Student: The target is molybdopterin-guanine dinucleotide biosynthesis protein from Tissierellia.

Target sequence: MNISAIVMASGFSKRMGDNKLKLEVKGKRMFEYTVDLLDSLDFSEKILITNDEDIKKYAEGKLKVYDNEKADIGKSESIRIGVENSGNVDGYMFFVCDQPFVSEETVRKIVDKFYQDELITFPMYGKKRGAPMIFPKFFKDRLLSLKEDEGGVVLINEENSQKVDIESEMEHIDIDTREQYEKIR

Starting minibinder sequence: MSEAEEFIRNYGEASRELIEVLERIEASGSGSISDDDRSEIRFHLRVMERALRRMRRMLRRQADDDQ

In silico complex, binder last:
Amino acid sequence: MNISAIVMASGFSKRMGDNKLKLEVKGKRMFEYTVDLLDSLDFSEKILITNDEDIKKYAEGKLKVYDNEKADIGKSESIRIGVENSGNVDGYMFFVCDQPFVSEETVRKIVDKFYQDELITFPMYGKKRGAPMIFPKFFKDRLLSLKEDEGGVVLINEENSQKVDIESEMEHIDIDTREQYEKIR
Amino acid sequence: MSEAEEFIRNYGEASRELIEVLERIEASGSGSISDDDRSEIRFHLRVMERALRRMRRMLRRQADDDQ
Repeated sequence: MNISAIVMASGFSKRMGDNKLKLEVKGKRMFEYTVDLLDSLDFSEKILITNDEDIKKYAEGKLKVYDNEKADIGKSESIRIGVENSGNVDGYMFFVCDQPFVSEETVRKIVDKFYQDELITFPMYGKKRGAPMIFPKFFKDRLLSLKEDEGGVVLINEENSQKVDIESEMEHIDIDTREQYEKIR
Repeated sequence: MSEAEEFIRNYGEASRELIEVLERIEASGSGSISDDDRSEIRFHLRVMERALRRMRRMLRRQADDDQ
């Protein structure tokens, strides 16, 4: 797959006092699920943006790791680093670590849909949009123009995007709060 | 946002982007369109087509509602 897979893992630690991505979920640390998923797939580029030394050590030899010295600016800085360090690819696919149960099958469905129409492509888990999302390569400058805590979703509209319906209950789980974590640990 | 506002934004943006691509091709003096440019042109055309279809559906709904 001539896609740059970009994992954004630089901004979540501040909300919970410790890096929540290192919390164990069903026997693995939360971040390991997304790292292992990307390691198993044949993306042409596999990029991880994090400042956490434990995450870097785990990802070594699996993903290309970059620091985000400006993480306080917001999500846009992680996107910028990921996009700027990508080579010549057909698209940028953005992953998060707090949605740990996304399957290889779902990733391949999203990529296959992307290559059909080359629109911005994202999964729908019932009524909720989730990760991962693909942006065509010519969105590079628009992704680089994002500011502060803006993510790629601000670029999406009804005409420039397409949905992939995912029926799995497990895959739509995202872990943003301690309460959500305690329900699934 | 009204359907008219969405059309102006989405169609307008795609139209401007398409014009920029075509201007870039013309300025290059190339006799051919690259695969990358072809893909980008196709994307913007698809956005514009989808926006036009939605606008036509809206007009048809209003005609039906007026009866």

Tutor: All structures and binding changes here are computed predictions, unconfirmed by measurement.

Student: What do H44N and R46I do? In the binder's second helix, His44 grazes target Phe138, while Arg46 rests on target Asp117 and Leu119 and hydrogen-bonds to that aspartate's backbone.

Tutor: The candidate is predicted to bind more tightly and becomes the parent sequence. Ile46 keeps both packing partners without the hydrogen bond, and Asn44 makes no lasting contact. A hydrophobic side chain may suit target Leu119, though either substitution could be responsible.

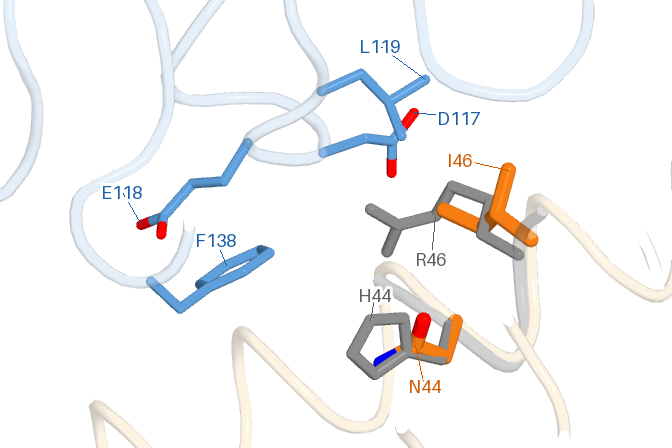
R46I and H44N near target Asp117, Leu119 and Phe138, with old side chains gray, new ones orange and target residues blue. Each close-up shows one of several predicted models, with close polar atoms joined by dashes; the text follows the consensus of the predictions, so the two can differ.

Student: What about E26A with I46R? Binder Glu26 has no stable partner, and Ile46 lies against target Asp117 and Leu119.

Tutor: The modelled interface deteriorates, so the parent sequence stays. Arg46 forms a salt bridge with target Asp117 and some contacts return elsewhere, but binder Ser39 loses a hydrogen bond to target Glu118. Since Ala26 also lacks a partner, isoleucine probably suits position 46 better.

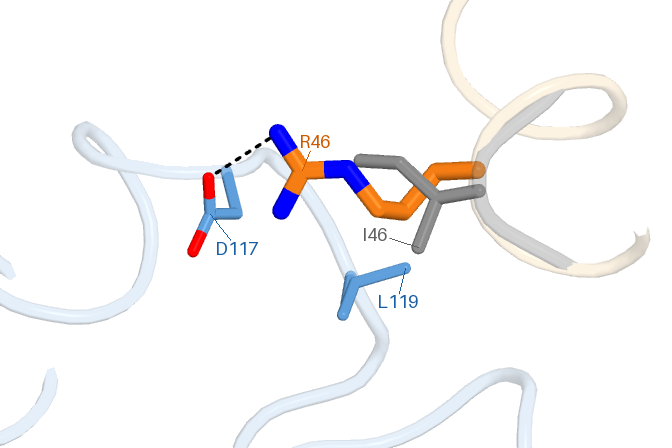
I46R beside target Asp117 and Leu119.

Student: And E17Q with V47Q? Binder Glu17, in the first helix, forms a salt bridge with target Arg142, and Val47 nestles against target loop residues Glu159 and Asn160.

Tutor: The pair is computed to be strongly unfavorable and is dropped. No reliable bound arrangement emerges. Losing the charge or crowding valine's site with a longer, polar group might be responsible.

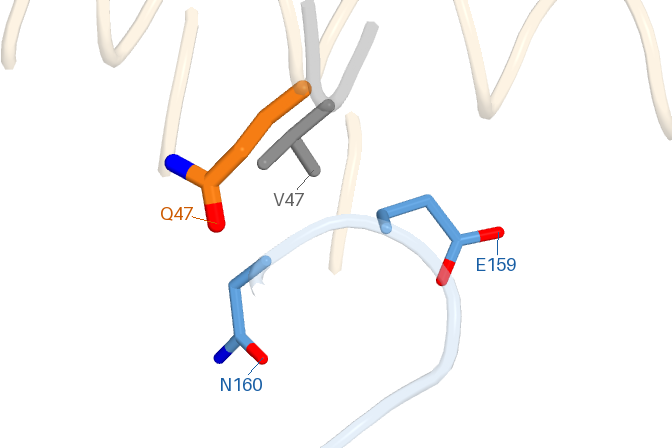
V47Q beside target Glu159 and Asn160.

Student: How do E13Q and S39R fare? Binder Glu13 brushes target Arg142, and Ser39 hydrogen-bonds to target Glu118.

Tutor: Predicted binding is essentially unchanged, and neither is kept. Gln13 settles against target Arg142, and Arg39 forms salt bridges with target Asp90 and Glu118. The contacts don't explain why this brings no gain.

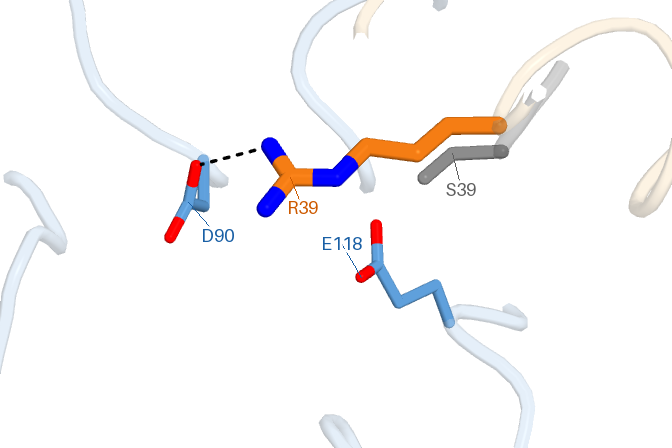
S39R beside target Asp90 and Glu118.

Student: What happens with V47P and R50F? Both binder residues touch target Glu159, and Arg50 hydrogen-bonds to the target backbone at Glu159 and Ser161.

Tutor: The modelled interface deteriorates sharply, leaving no dependable placement, and the parent sequence stands. Proline probably distorts the helix, and a phenyl ring cannot donate arginine's hydrogen bonds.

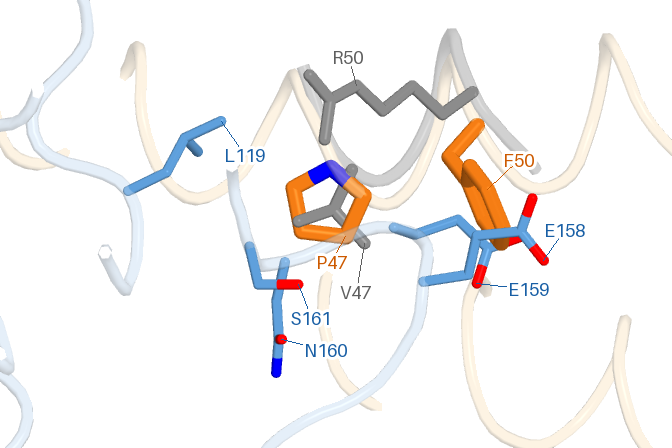
V47P and R50F laid onto the parent's pose, near target Glu159, Asn160 and Ser161.

Student: What about V47Y with A51H? Binder Val47 meets target Glu159 and Asn160, while Ala51 only just reaches that glutamate.

Tutor: This candidate is predicted to bind far more weakly and is set aside. Its position on the target is uncertain. Rings may be too bulky where the helix approaches this loop.

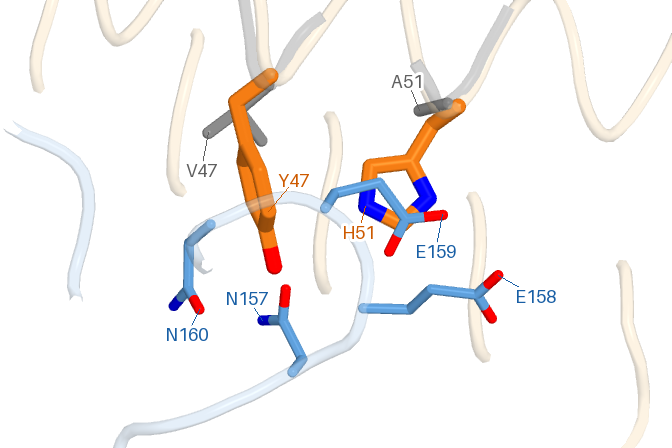
V47Y and A51H laid onto the parent's pose, near target Asn157 through Asn160.

Student: And R42L with F43L? Binder Arg42 skims target Gln116 and Asp117, while Phe43 sits among target Leu119, Phe138, Phe139 and Asn160.

Tutor: Together they are computed to be highly unfavorable, so neither carries forward. No convincing complex forms in the model. Leucine may fill this largely hydrophobic patch less well than an aromatic ring, though losing arginine could also matter.

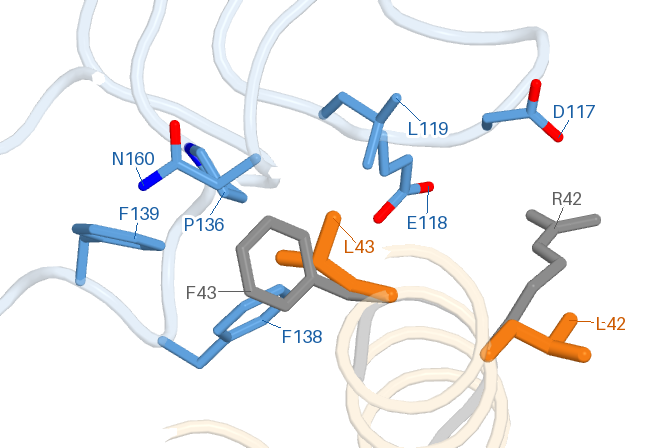
R42L and F43L laid onto the parent's pose, near target Asp117, Leu119, Phe138 and Phe139.

Student: What follows from N10T and R50H? Binder Asn10 hydrogen-bonds to target Asn157 and Glu159, and Arg50 to the target backbone at Glu159 and Ser161.

Tutor: Much weaker binding is predicted, with no trustworthy geometry, and the pair is discarded. Both replacements may be too short to preserve those hydrogen bonds.

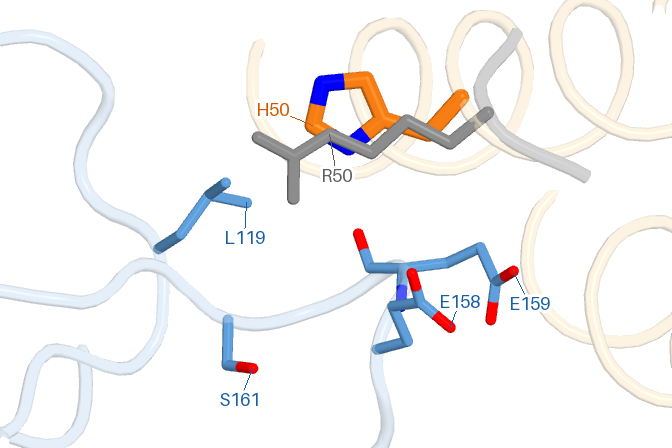
R50H near target Glu158, Glu159 and Ser161.

Student: How about F7L and E17Y? Binder Phe7 has no lasting target contact, and Glu17 pairs with target Arg142.

Tutor: The modelled interface improves, making this the parent sequence. Tyr17 lies against target Arg142, and Leu7 lightly touches target Glu159. An aromatic ring beside arginine's positive charge may more than replace the salt bridge, but neither substitution is tested alone.

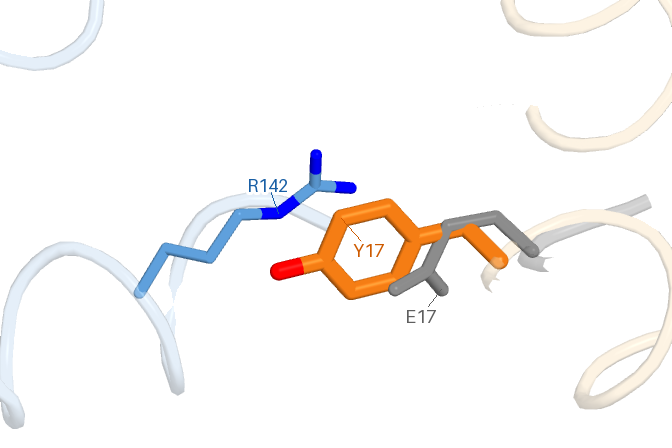
E17Y beside target Arg142.

Student: What do Y17F and I46V do? Binder Tyr17 contacts target Arg142, and Ile46 spans target Asp117 and Leu119.

Tutor: The candidate is predicted to bind more weakly and is not kept. Phe17 still meets target Arg142, but Val46 retains only target Leu119. Valine's shorter reach, the missing tyrosine hydroxyl, or both may explain it.

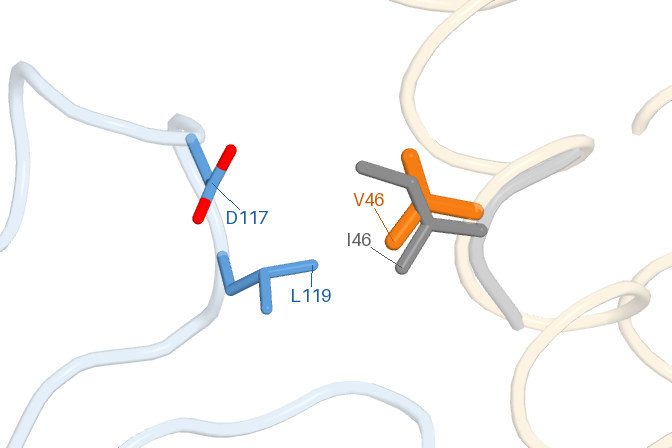
I46V beside target Asp117 and Leu119.

Student: And I33V with D66E? Neither Ile33, in the binder's loop, nor Asp66, near its end, steadily contacts the target.

Tutor: They are computed to be roughly neutral, and the parent sequence remains. The new residues also lack partners, as one might expect of conservative changes outside the interface.

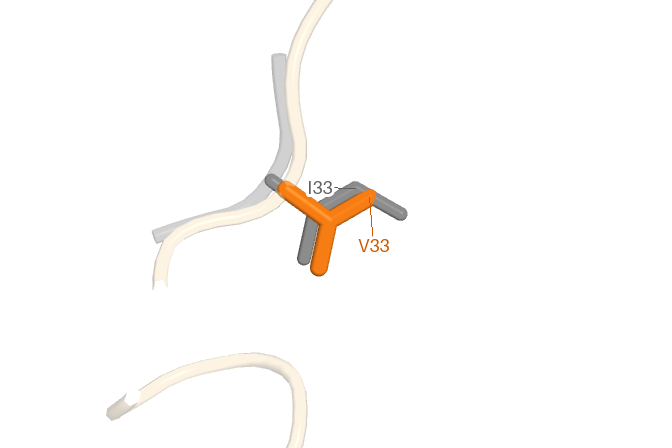
I33V, with no target residue close enough to draw.

Student: What about E40Y and F43Q? Binder Glu40 leans on target Phe138, which Phe43 contacts along with target Leu119, Phe139 and Asn160.

Tutor: The modelled interface deteriorates greatly, and both are rejected. No credible docking remains. Polar glutamine probably suits the hydrophobic patch poorly, and tyrosine may crowd its edge.

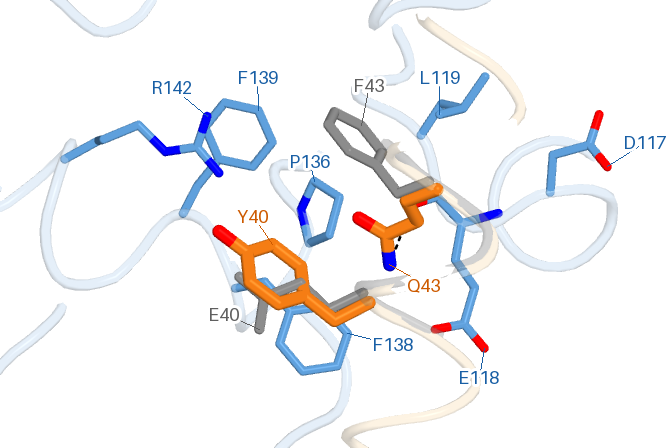
E40Y and F43Q near target Leu119, Phe138 and Phe139.

Student: How do S39Y and A51R fare? Binder Ser39 now only brushes target Glu118 and Phe138, and Ala51 grazes target Glu159.

Tutor: This pair is computed to be very unfavorable and is left behind. The binder cannot be placed reliably. Although arginine complements the acidic loop's charge, it may not fit at position 51, and tyrosine could contribute too.

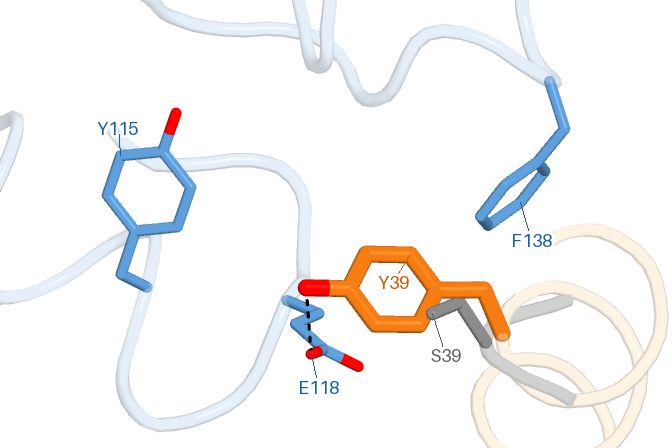
S39Y near target Tyr115, Glu118 and Phe138.

Student: And Y17I with F43H? Binder Tyr17 rests on target Arg142, and Phe43 occupies the hydrophobic patch.

Tutor: The candidate is predicted to bind much more weakly, so the parent sequence holds. Ile17 scarcely reaches target Arg142. His43 keeps phenylalanine's neighbors and adds a hydrogen bond to the backbone of target Glu118, which apparently cannot offset a more polar ring, reduced packing at position 17, or both.

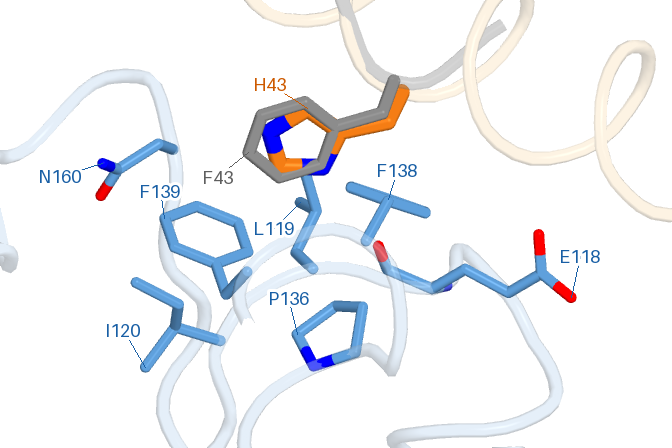
F43H among target Glu118, Leu119, Phe138, Phe139 and Asn160.

Student: What happens with S39R and Q62E? Binder Ser39 lightly touches target Glu118 and Phe138, while Gln62 has no stable partner.

Tutor: The combination is computed to be favorable and becomes the parent sequence. Arg39 forms salt bridges with target Asp90 and Glu118, while Glu62 stays unengaged. Those bridges plausibly help, yet they brought no gain alongside E13Q, so the accompanying substitution or the changed parent seems to matter.

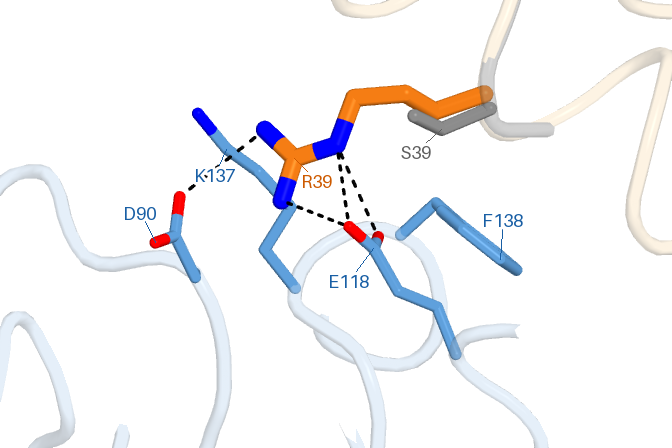
S39R near target Asp90, Glu118, Lys137 and Phe138.

Student: What about E13F and E40D? Binder Glu13 now skims target Asn157, and Glu40 lies against target Phe138.

Tutor: The modelled interface deteriorates severely, and neither is retained. Phe13 finds no steady partner, while Asp40 still meets target Phe138, now joined by binder Tyr17. Binder Asn10, Asp36 and Arg54 lose packing against target Asn157, Lys137 and Glu158, respectively. This suggests a shifted binder, though the cause is unclear.

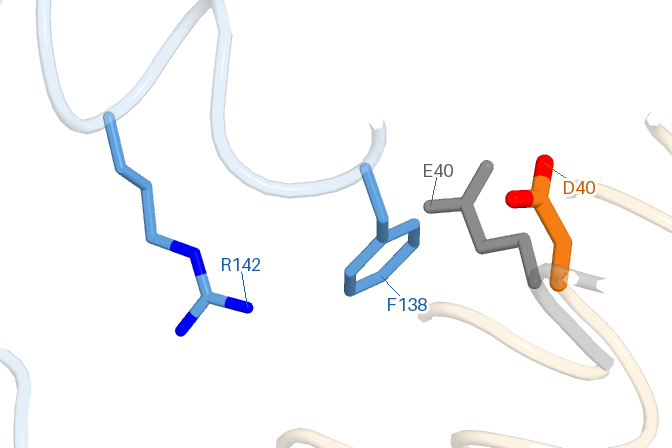
E40D beside target Phe138 and Arg142.

Student: And R39A with N44Q? Binder Arg39 bridges target Asp90 and Glu118, and Asn44 has no lasting contact.

Tutor: This candidate is predicted to bind far more weakly and is dropped. Ala39 merely brushes target Glu118 and Phe138, and Gln44 grazes target Arg142. Binder Asn10 also loses its hydrogen bond to target Asn157, and Arg54 its packing against target Glu158. The missing salt bridges are the likeliest cause, though N44Q may share responsibility.

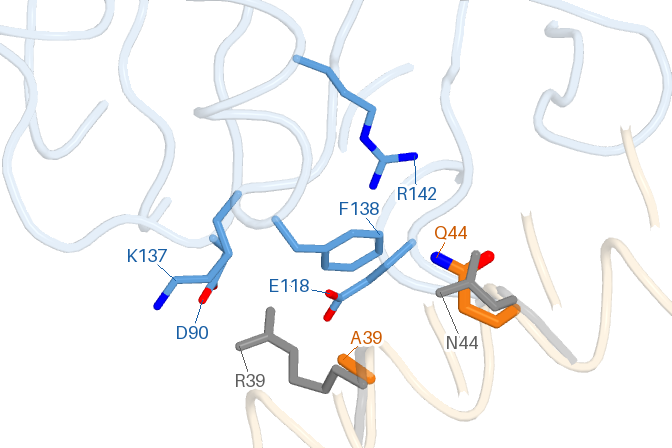
R39A and N44Q near target Asp90, Glu118, Phe138 and Arg142.

Student: Which design comes out best?

Tutor: The one carrying F7L, E17Y, S39R, H44N, R46I and Q62E, which is predicted to bind much more tightly than the starting design.

Final sequence: MSEAEELIRNYGEASRYLIEVLERIEASGSGSISDDDRREIRFNLIVMERALRRMRRMLRREADDDQ

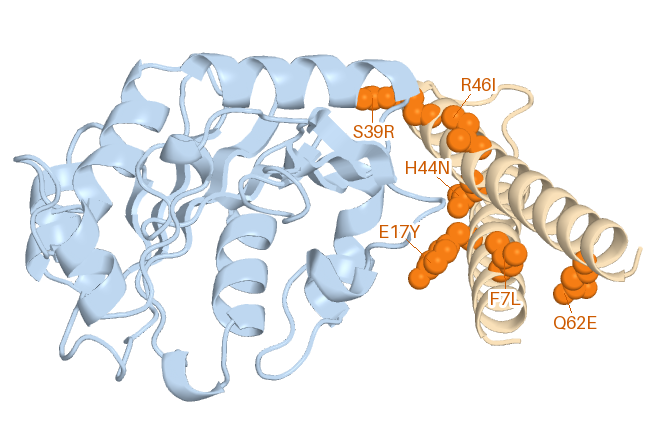
The whole final complex, with the target pale blue, the binder pale orange and the substituted side chains as orange spheres.

Student: What does this target want from a binder?

Tutor: The predictions favor a hydrophobic center on the binder's second helix: Phe43 against target Leu119, Phe138 and Phe139, Ile46 across target Asp117 and Leu119, and compact Val47 beside target Glu159 and Asn160.

Around that center, they favor binder arginines facing acidic regions. Arg39 pairs with target Asp90 and Glu118, Arg42 with target Asp117, and Arg54 with target Glu158 and Glu159, while Arg50 hydrogen-bonds to the nearby target backbone. Binder Asp36 complements target Lys137, and Glu40 rests on target Phe138. The first helix supplies aromatic Tyr17 against target Arg142 and hydrogen bonds from Asn10 to target Asn157 and Glu159.

Because substitutions come in pairs, individual preferences remain inferences. Still, the predictions argue against smaller or polar replacements for binder Phe43, bulk at 47 or 51, proline at 47, shortening 40 or 46, and removing the arginines at 39 or 50.